Nanobody variants against a Sel1 repeat-containing protein from Prevotella ruminicola

Target sequence: MPKERNKADGYREKAYEGDTKAMNNLGVCYERGTGVKVSLELAFEWYMKAAEQGDVYGCFNVGECYSRRWRCTCQGDKKDRGVNR

Starting nanobody, numbered sequentially along the chain: QVQLQESGGGLVQAGGSLRLSCAASGRTFSINSMGWFRQAPGTEREFVAAIIWSDGSTYYADSVKGRFTISIDKAKNTVYLQMNSLKPEDTAVYYCAALAREDPFSGDIYWGQGTQVTVSS

The two are predicted to dock like this:
């Protein structure tokens, strides 16, 4: 059977064509795990790509990611002890 | 439906300050976030600042960080933009915008009519 396309696949195709609404929707897919594995890092990256093109939804979504910094996982855990990683 | 009305624009000398206001009315219960955008003649509309309605968290364009402050008064359904240390480059029509959203994949953007800010050198 042909592989079923999901919402994320459709949004990804359009996002690569420069559709900023699709960039935002792809971000939502990664934030919520719709058709893809949850990745707050990828959600933020796609929201930022839309925002950098002046997209209003992207700008608001980036703002939300900053307000929930730890949930977007833009950075790994912090260590105060001068980490040895 | 959300209606937005801006006020507070005007002419100011470089280094001066202005405070913009934007009052929201109508179906304000659906507002997720509000923000300010600006557009100078011959340019594309540019993001300035946004605020999350539920918890007051803010996000700013790099060009205005440290100079502009967005805030809200939920009781009045009003968002403010305090603009300090104004530069001629800040000259633009400033638009209030609201994102009204009832689910993560849908939402409407509502716009005010704009208020002119002119910064003379």
């Amino acid at each position: 059977m042909p592989k079923e396309r999901n919402k994320a696949d459709g949004y990804r195709e359009k996002a690569y064509e420069g559709d900023t609404k699709a960039m935002n929707n792809l971000g939502v897919c990664y934030e919520r795990g719709t058709g893809v594995k949850v990745s707050l890092e990828l959600a933020f990256e796609w929201y930022m790509k839309a925002a950098e093109q002046g997209d209003v939804y992207g700008c608001f979504n980036v703002g939300e990611c900053y307000s929930r910094r730890w949930r977007c996982t833009c950075q790994g855990d912090k260590k105060d002890r001068g980490v040895n990683r | 439906q959300v209606q937005l009305q801006e006020s507070g624009g005007g002419l100011v000398q470089a280094g001066g300050s202005l405070r913009l206001s934007c009052a929201a009315s109508g179906r304000t219960f659906s507002i997720n976030s509000m923000g300010w955008f600006r557009q100078a003649p011959g340019t594309e509309r540019e993001f300035v600042a946004a605020i999350i309605w539920s918890d007051g968290s803010t996000y700013y364009a790099d060009s205005v960080k440290g100079r502009f402050t967005i805030s809200i008064d939920k009781a009045k359904n009003t968002v403010y933009l305090q603009m300090n240390s104004l530069k001629p480059e800040d000259t633009a029509v400033y638009y209030c915008a609201a994102l009204a959203r009832e689910d993560p994949f849908s939402g409407d953007i509502y716009w005010g009519q704009g208020t002119q800010v002119t910064v003379s050198s």

All structures and binding outcomes described here are computed predictions, and none comes from an assay.

Variant 1. The edit Ile109→Ala shortens a binder CDR3 side chain that packs against target Val56, Tyr57 and Phe60. Predicted affinity is lower than for the parent sequence, meaning the best design so far. No reliable pose emerges, but a lone methyl group probably covers too little of this hydrophobic patch.

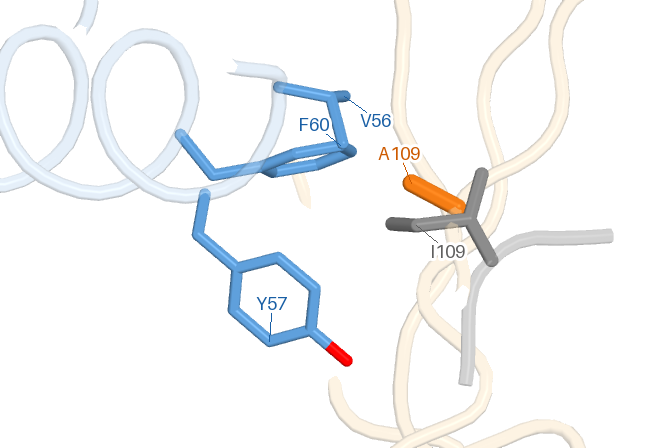
Ile109→Ala beside target Val56, Tyr57 and Phe60, with the old side chain gray, the new one orange and target residues blue. Dashes in these pictures mark polar contacts in a single prediction; the description keeps to bonds found in a majority of the models.

Variant 2. Gly35→Arg in CDR1 is paired with Asp108→Gln in CDR3; the old residues graze target Phe60 and Tyr57, respectively. The pair is inferior by the score, and its placement is uncertain. A long, charged arginine may fit poorly where glycine lies against an aromatic ring, although neither edit is tested alone.

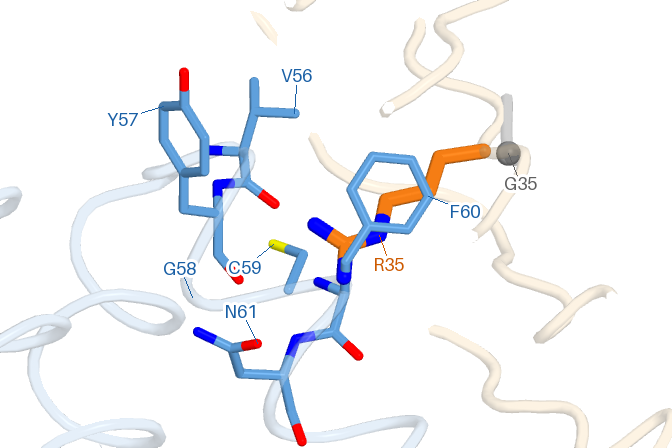
Gly35→Arg, laid onto the parent's pose, with target residues Val56 through Asn61.

Variant 3. Ser33→Asp, Ser57→Leu and Ile109→Asn alter all three CDRs. In the parent, Ser33 rests on target Phe60, Ser57 on target Ser67, and Ile109 on the Val56, Tyr57 and Phe60 patch. Predicted affinity falls, with no dependable pose. Bringing a carboxylate and an amide to a hydrophobic surface plausibly costs more in lost hydration than it returns.

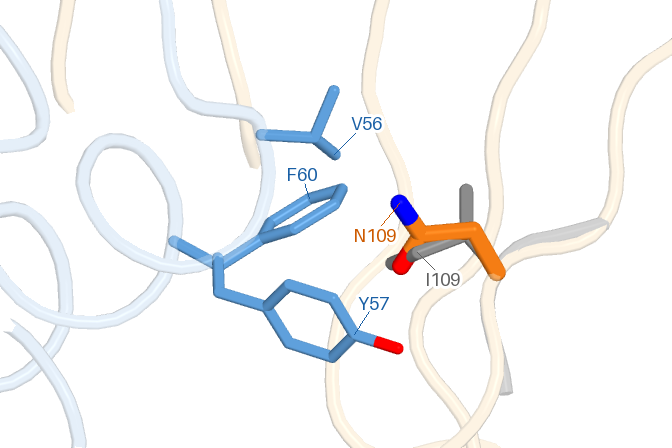
Ile109→Asn, laid onto the parent's pose, near target Val56, Tyr57 and Phe60.

Variant 4. Ser33→Tyr and Asp108→Tyr place aromatic rings where the binder meets target Phe60 and brushes target Tyr57. By the score, this variant is inferior to the parent. It cannot be positioned with confidence, so crowding by either ring is only a conjecture.

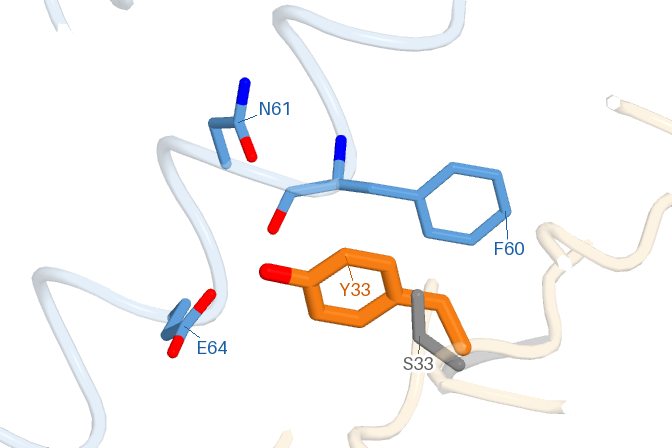
Ser33→Tyr, laid onto the parent's pose, with target Phe60, Asn61 and Glu64.

Variant 5. Ser33→Glu, Met34→Tyr and Ser57→Gln replace two CDR1 residues at target Phe60, with Met34 only just in contact, and the CDR2 serine on target Ser67. Predicted affinity is essentially unchanged, and the parent is retained. Without a trustworthy pose, there are no contacts to explain the tie.

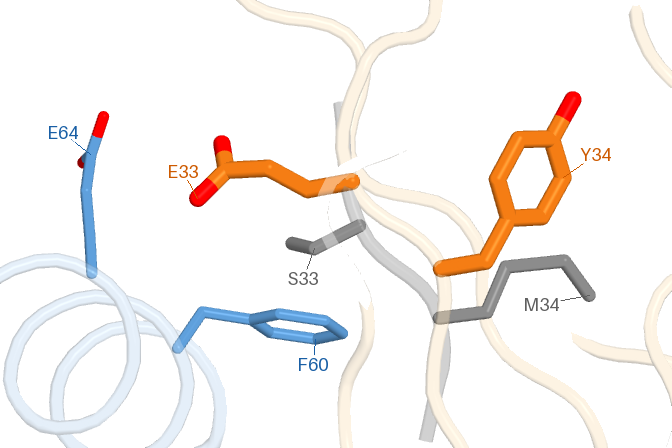
Ser33→Glu and Met34→Tyr near target Phe60 and Glu64.

Variant 6. Arg101→Ile removes a positive charge from CDR3, at a position in marginal contact with target Asn61. The result is a lower predicted affinity and an unresolved pose. So faint an original contact does not account for the loss.

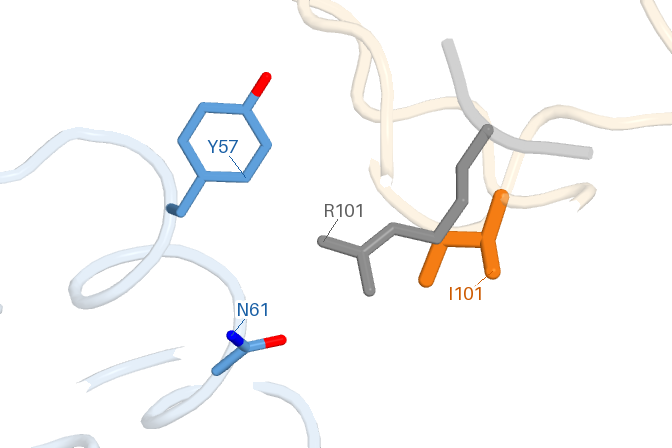
Arg101→Ile beside target Tyr57 and Asn61.

Variant 7. Asp55→His in CDR2 accompanies Phe105→Leu and Gly107→Lys in CDR3. Asp55 has no stable partner, Phe105 lies against target Tyr11, Asn25, Val28 and Cys29, and the Gly107 backbone hydrogen-bonds to target Tyr57. The combination is inferior by the score and yields no reliable pose. Leucine may fill the ring's site incompletely, or lysine may restrict a loop that needs glycine's flexibility.

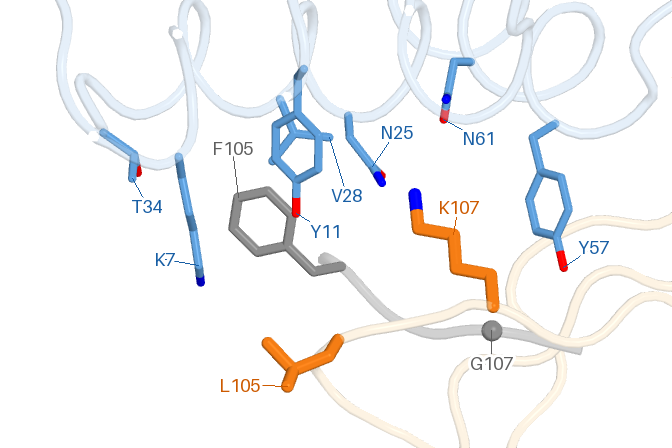
Phe105→Leu and Gly107→Lys, laid onto the parent's pose, with target residues including Tyr11, Asn25, Val28 and Tyr57.

Variant 8. The edits are Ser57→Val, Leu99→Pro and Asp108→Val. Binder Ser57 contacts target Ser67, Leu99 in CDR3 packs against target Tyr57 and Phe60, and Asp108 skims that tyrosine. Predicted affinity is higher, and all three edits enter the parent sequence. The new residues keep the same partners, but the pose shifts. Binder Asp55 and the Ala100 backbone now hydrogen-bond to target Ser67 and Tyr57, respectively, and Phe105 reaches target Lys7. Proline may stiffen CDR3 in a useful shape, though its contribution cannot be separated from those of the valines.

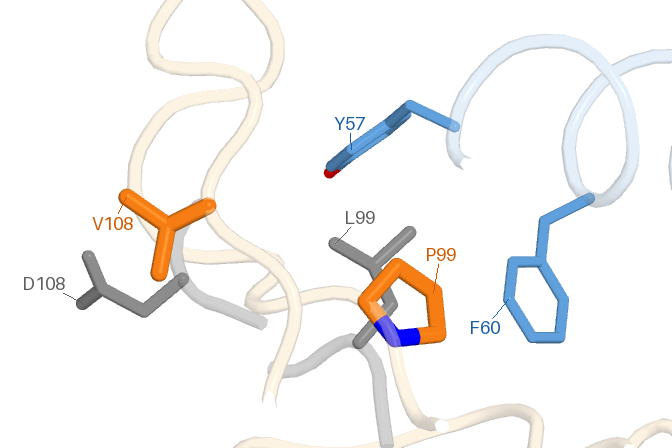
Leu99→Pro and Asp108→Val against target Tyr57 and Phe60.

Variant 9. Val108→Glu returns a negative charge to the binder position at the edge of target Tyr57. The variant is level with the parent by the score and is not adopted. Glu108 hydrogen-bonds to the tyrosine through its backbone, and binder Ile52 gains contact with target Gly63. The tie suggests that this side chain matters little.

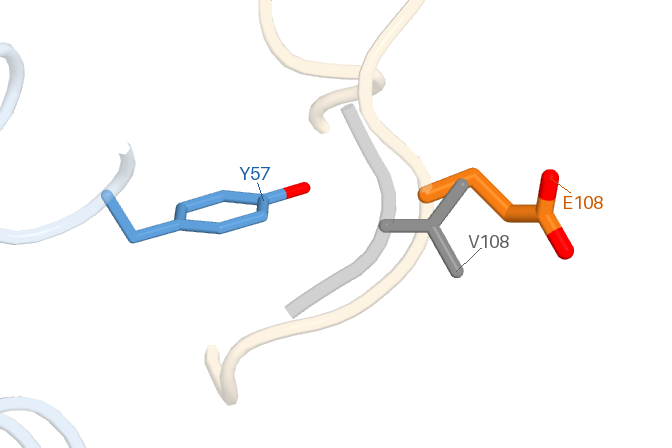
Val108→Glu next to target Tyr57.

Variant 10. Phe105→Trp enlarges the ring that packs against target Lys7, Tyr11, Asn25, Val28 and Cys29, while Val108→Asp restores the starting residue near target Tyr57. This variant is superior by the score and becomes the parent. Trp105 keeps those partners except, in this model, Lys7, and the Asp108 backbone bonds to the tyrosine. Binder Asn32 also hydrogen-bonds to target Glu64, while binder Ile52 and Val57 reach target Gly63 and Tyr66. Since an acid at 108 was neutral in variant 9, the broader indole is the likelier source of the gain, though it is not isolated.

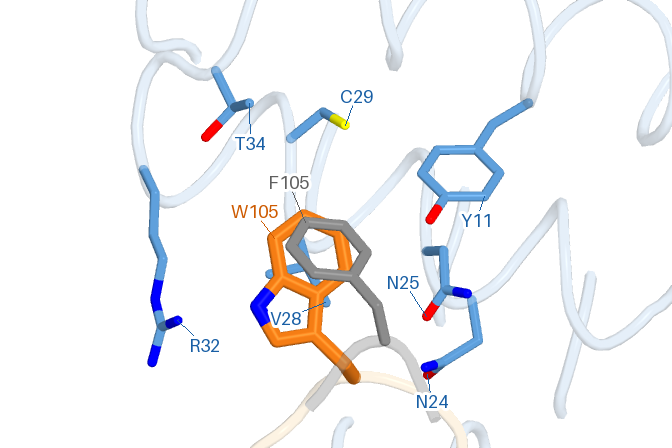
Phe105→Trp among target residues including Tyr11, Asn25, Val28 and Cys29.

Variant 11. Ala50→Pro changes a small CDR2 residue that sits against target Phe60. Predicted affinity is much higher, and the proline is carried forward. Pro50 touches target Cys59 as well as Phe60. In the framework, binder Arg45 gains a hydrogen bond to the backbone of target Gly54, and Phe47 packs against target Ala51 and Glu52. The compact, nonpolar ring probably fills space that alanine leaves open and helps seat the neighboring framework.

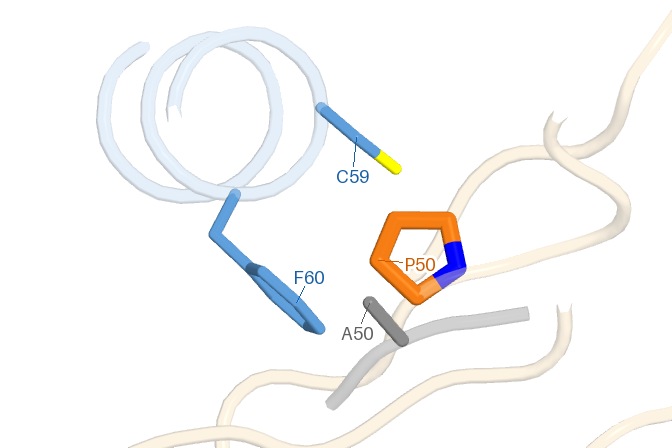
Ala50→Pro against target Cys59 and Phe60.

Variant 12. Met34→Trp, Thr58→Ser and Asp108→Ile are made together. Met34 grazes target Phe60, Thr58 in CDR2 packs on target Asn84 and shares a backbone hydrogen bond with it, and the Asp108 backbone bonds to target Tyr57. Predicted affinity is far lower. Both backbone bonds survive, but Ser58 loses the packing and Trp34 adds no contact. Binder Pro50 and Tyr59 leave target Cys59, and binder Tyr60 loses its backbone bond to target Arg81. The missing threonine methyl or the bulky tryptophan could be unsettling this side of the interface.

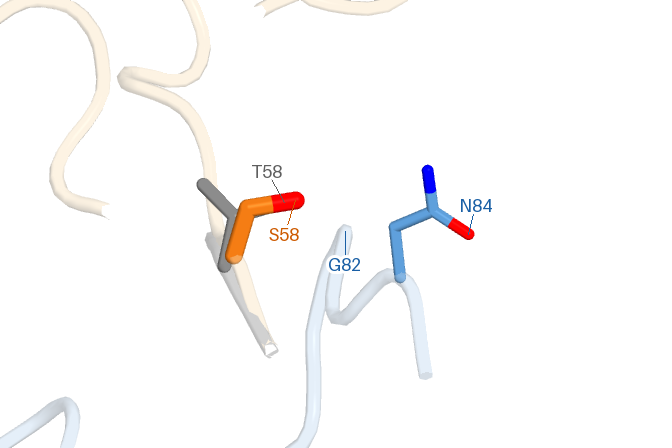
Thr58→Ser beside target Gly82 and Asn84.

Variant 13. Trp105→Ser and Gly107→Val both fall in CDR3. The parent's tryptophan is now modelled against target Lys7, Tyr11, Asn25, Val28 and Cys29, and its glycine only brushes target Tyr57. The variant is markedly inferior by the score. Ser105 holds no lasting contact, although the Val107 backbone bonds to the tyrosine. Farther away, binder Val57, Thr58 and Tyr60 lose interactions with target Arg85, Asn84 and Arg81. Emptying the aromatic site is the most plausible cause, with the valine's share unknown.

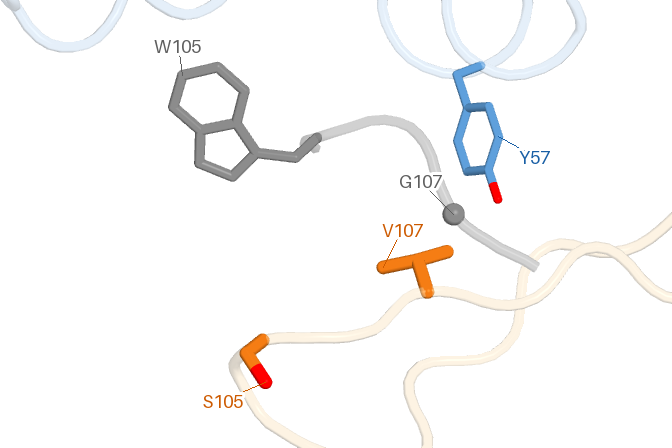
Trp105→Ser and Gly107→Val near target Tyr57, with the parent laid onto the variant's pose.

Variant 14. Thr58→Glu, Pro99→Tyr and Gly107→Tyr replace the threonine paired with target Asn84, the proline on target Tyr57 and Phe60, and the glycine skirting Tyr57. Predicted affinity drops steeply. Both new rings pack against the target, and Tyr99 hydrogen-bonds to target Asn61, but the pose moves. Glu58 merely grazes target Gly82, and binder Arg45, Val57 and Tyr60 lose their holds on target Gly54, Arg85 and Arg81. Added packing apparently cannot make up for the disrupted pairing with the target's C-terminal loop.

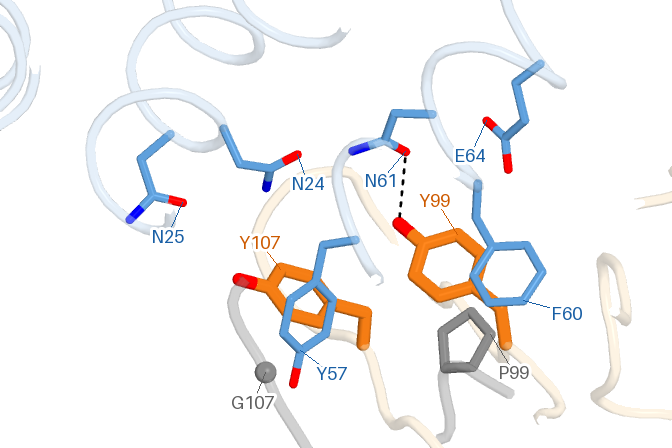
Pro99→Tyr and Gly107→Tyr with target residues including Tyr57, Phe60 and Asn61.

Variant 15. Tyr59→Asp replaces a CDR2 ring that packs against target Cys59, Val62, Gly63, Tyr66 and Val83 and hydrogen-bonds to the Cys59 backbone. This single edit leaves predicted affinity much lower. Asp59 finds no steady partner and the binder shifts, forming hydrogen bonds from Ser33 and Arg101 to target Glu64 and Tyr57 but losing contacts with target Ala51 and Gly54. A short, charged side chain presumably can neither fill the largely nonpolar site nor reach the target backbone.

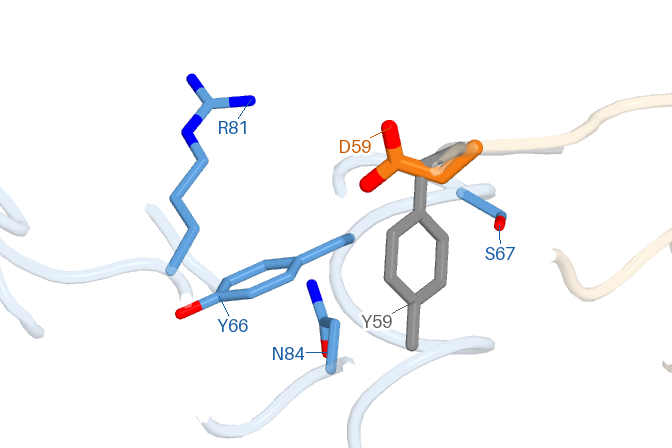
Tyr59→Asp with target Tyr66, Ser67, Arg81 and Asn84, the parent laid onto the variant's pose.

Variant 16. Gly35→Pro, Trp105→Tyr and Ile109→Val alter the glycine bordering target Phe60, the tryptophan in the site around target Tyr11, and the isoleucine on target Val56 and Tyr57. Together they are inferior by the score. Val109 keeps both partners, Tyr105 loses target Lys7 and Cys29, and Pro35 just reaches target Val56. Target Phe60 exchanges binder Phe37 and Pro50 for Asn32 and Ile52. The smaller ring and the rearranged packing may both contribute.

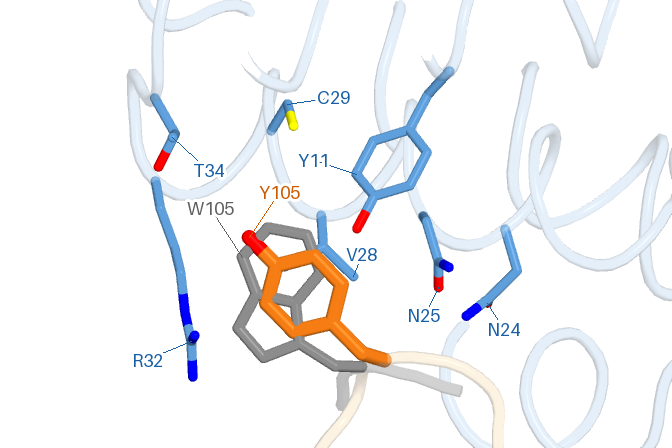
Trp105→Tyr among target residues including Tyr11, Asn25, Val28 and Cys29.

The best design overall is variant 11, which differs from the start by Ala50→Pro, Ser57→Val, Leu99→Pro and Phe105→Trp. Its predicted affinity is far higher than the starting nanobody's, and its interface is modelled with confidence.

Final sequence: QVQLQESGGGLVQAGGSLRLSCAASGRTFSINSMGWFRQAPGTEREFVAPIIWSDGVTYYADSVKGRFTISIDKAKNTVYLQMNSLKPEDTAVYYCAAPAREDPWSGDIYWGQGTQVTVSS

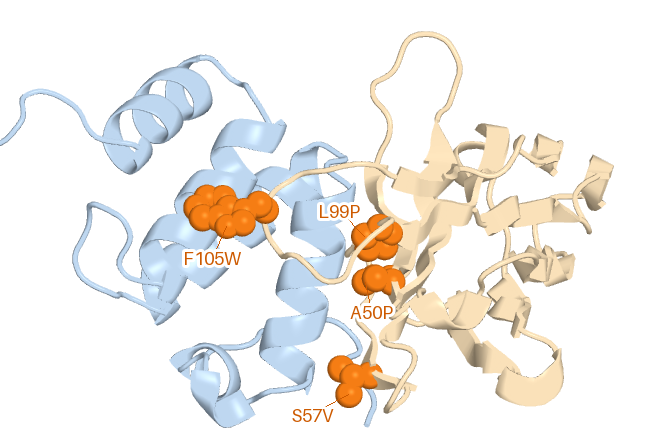
The final complex, with the target pale blue, the binder pale orange and side chains that differ from the start as orange spheres.

The predictions favor close, mostly nonpolar packing over target Val56, Tyr57, Cys59 and Phe60. Binder Phe37, Phe47, Pro50, Pro99, Ile109 and Trp111 supply it, with the clearest evidence for proline at 50 and a full-sized hydrophobic residue at 109. Two aromatic anchors flank this patch: a large ring at binder position 105, preferably tryptophan, against target Tyr11, Asn25, Val28 and Cys29, and tyrosine at binder position 59 against target Val62, Gly63 and Tyr66.

The favored design also pairs the backbones of binder Thr58 and Tyr60 with target Asn84 and Arg81, and sets binder Val57 and a salt-bridging Asp55 against target Arg85. Binder position 108 bonds through its backbone and accepts either valine or an acid. The predictions argue against shrinking the anchors or Ile109 and, less firmly because those edits come in groups, against replacing Thr58 or the glycines at binder positions 35 and 107.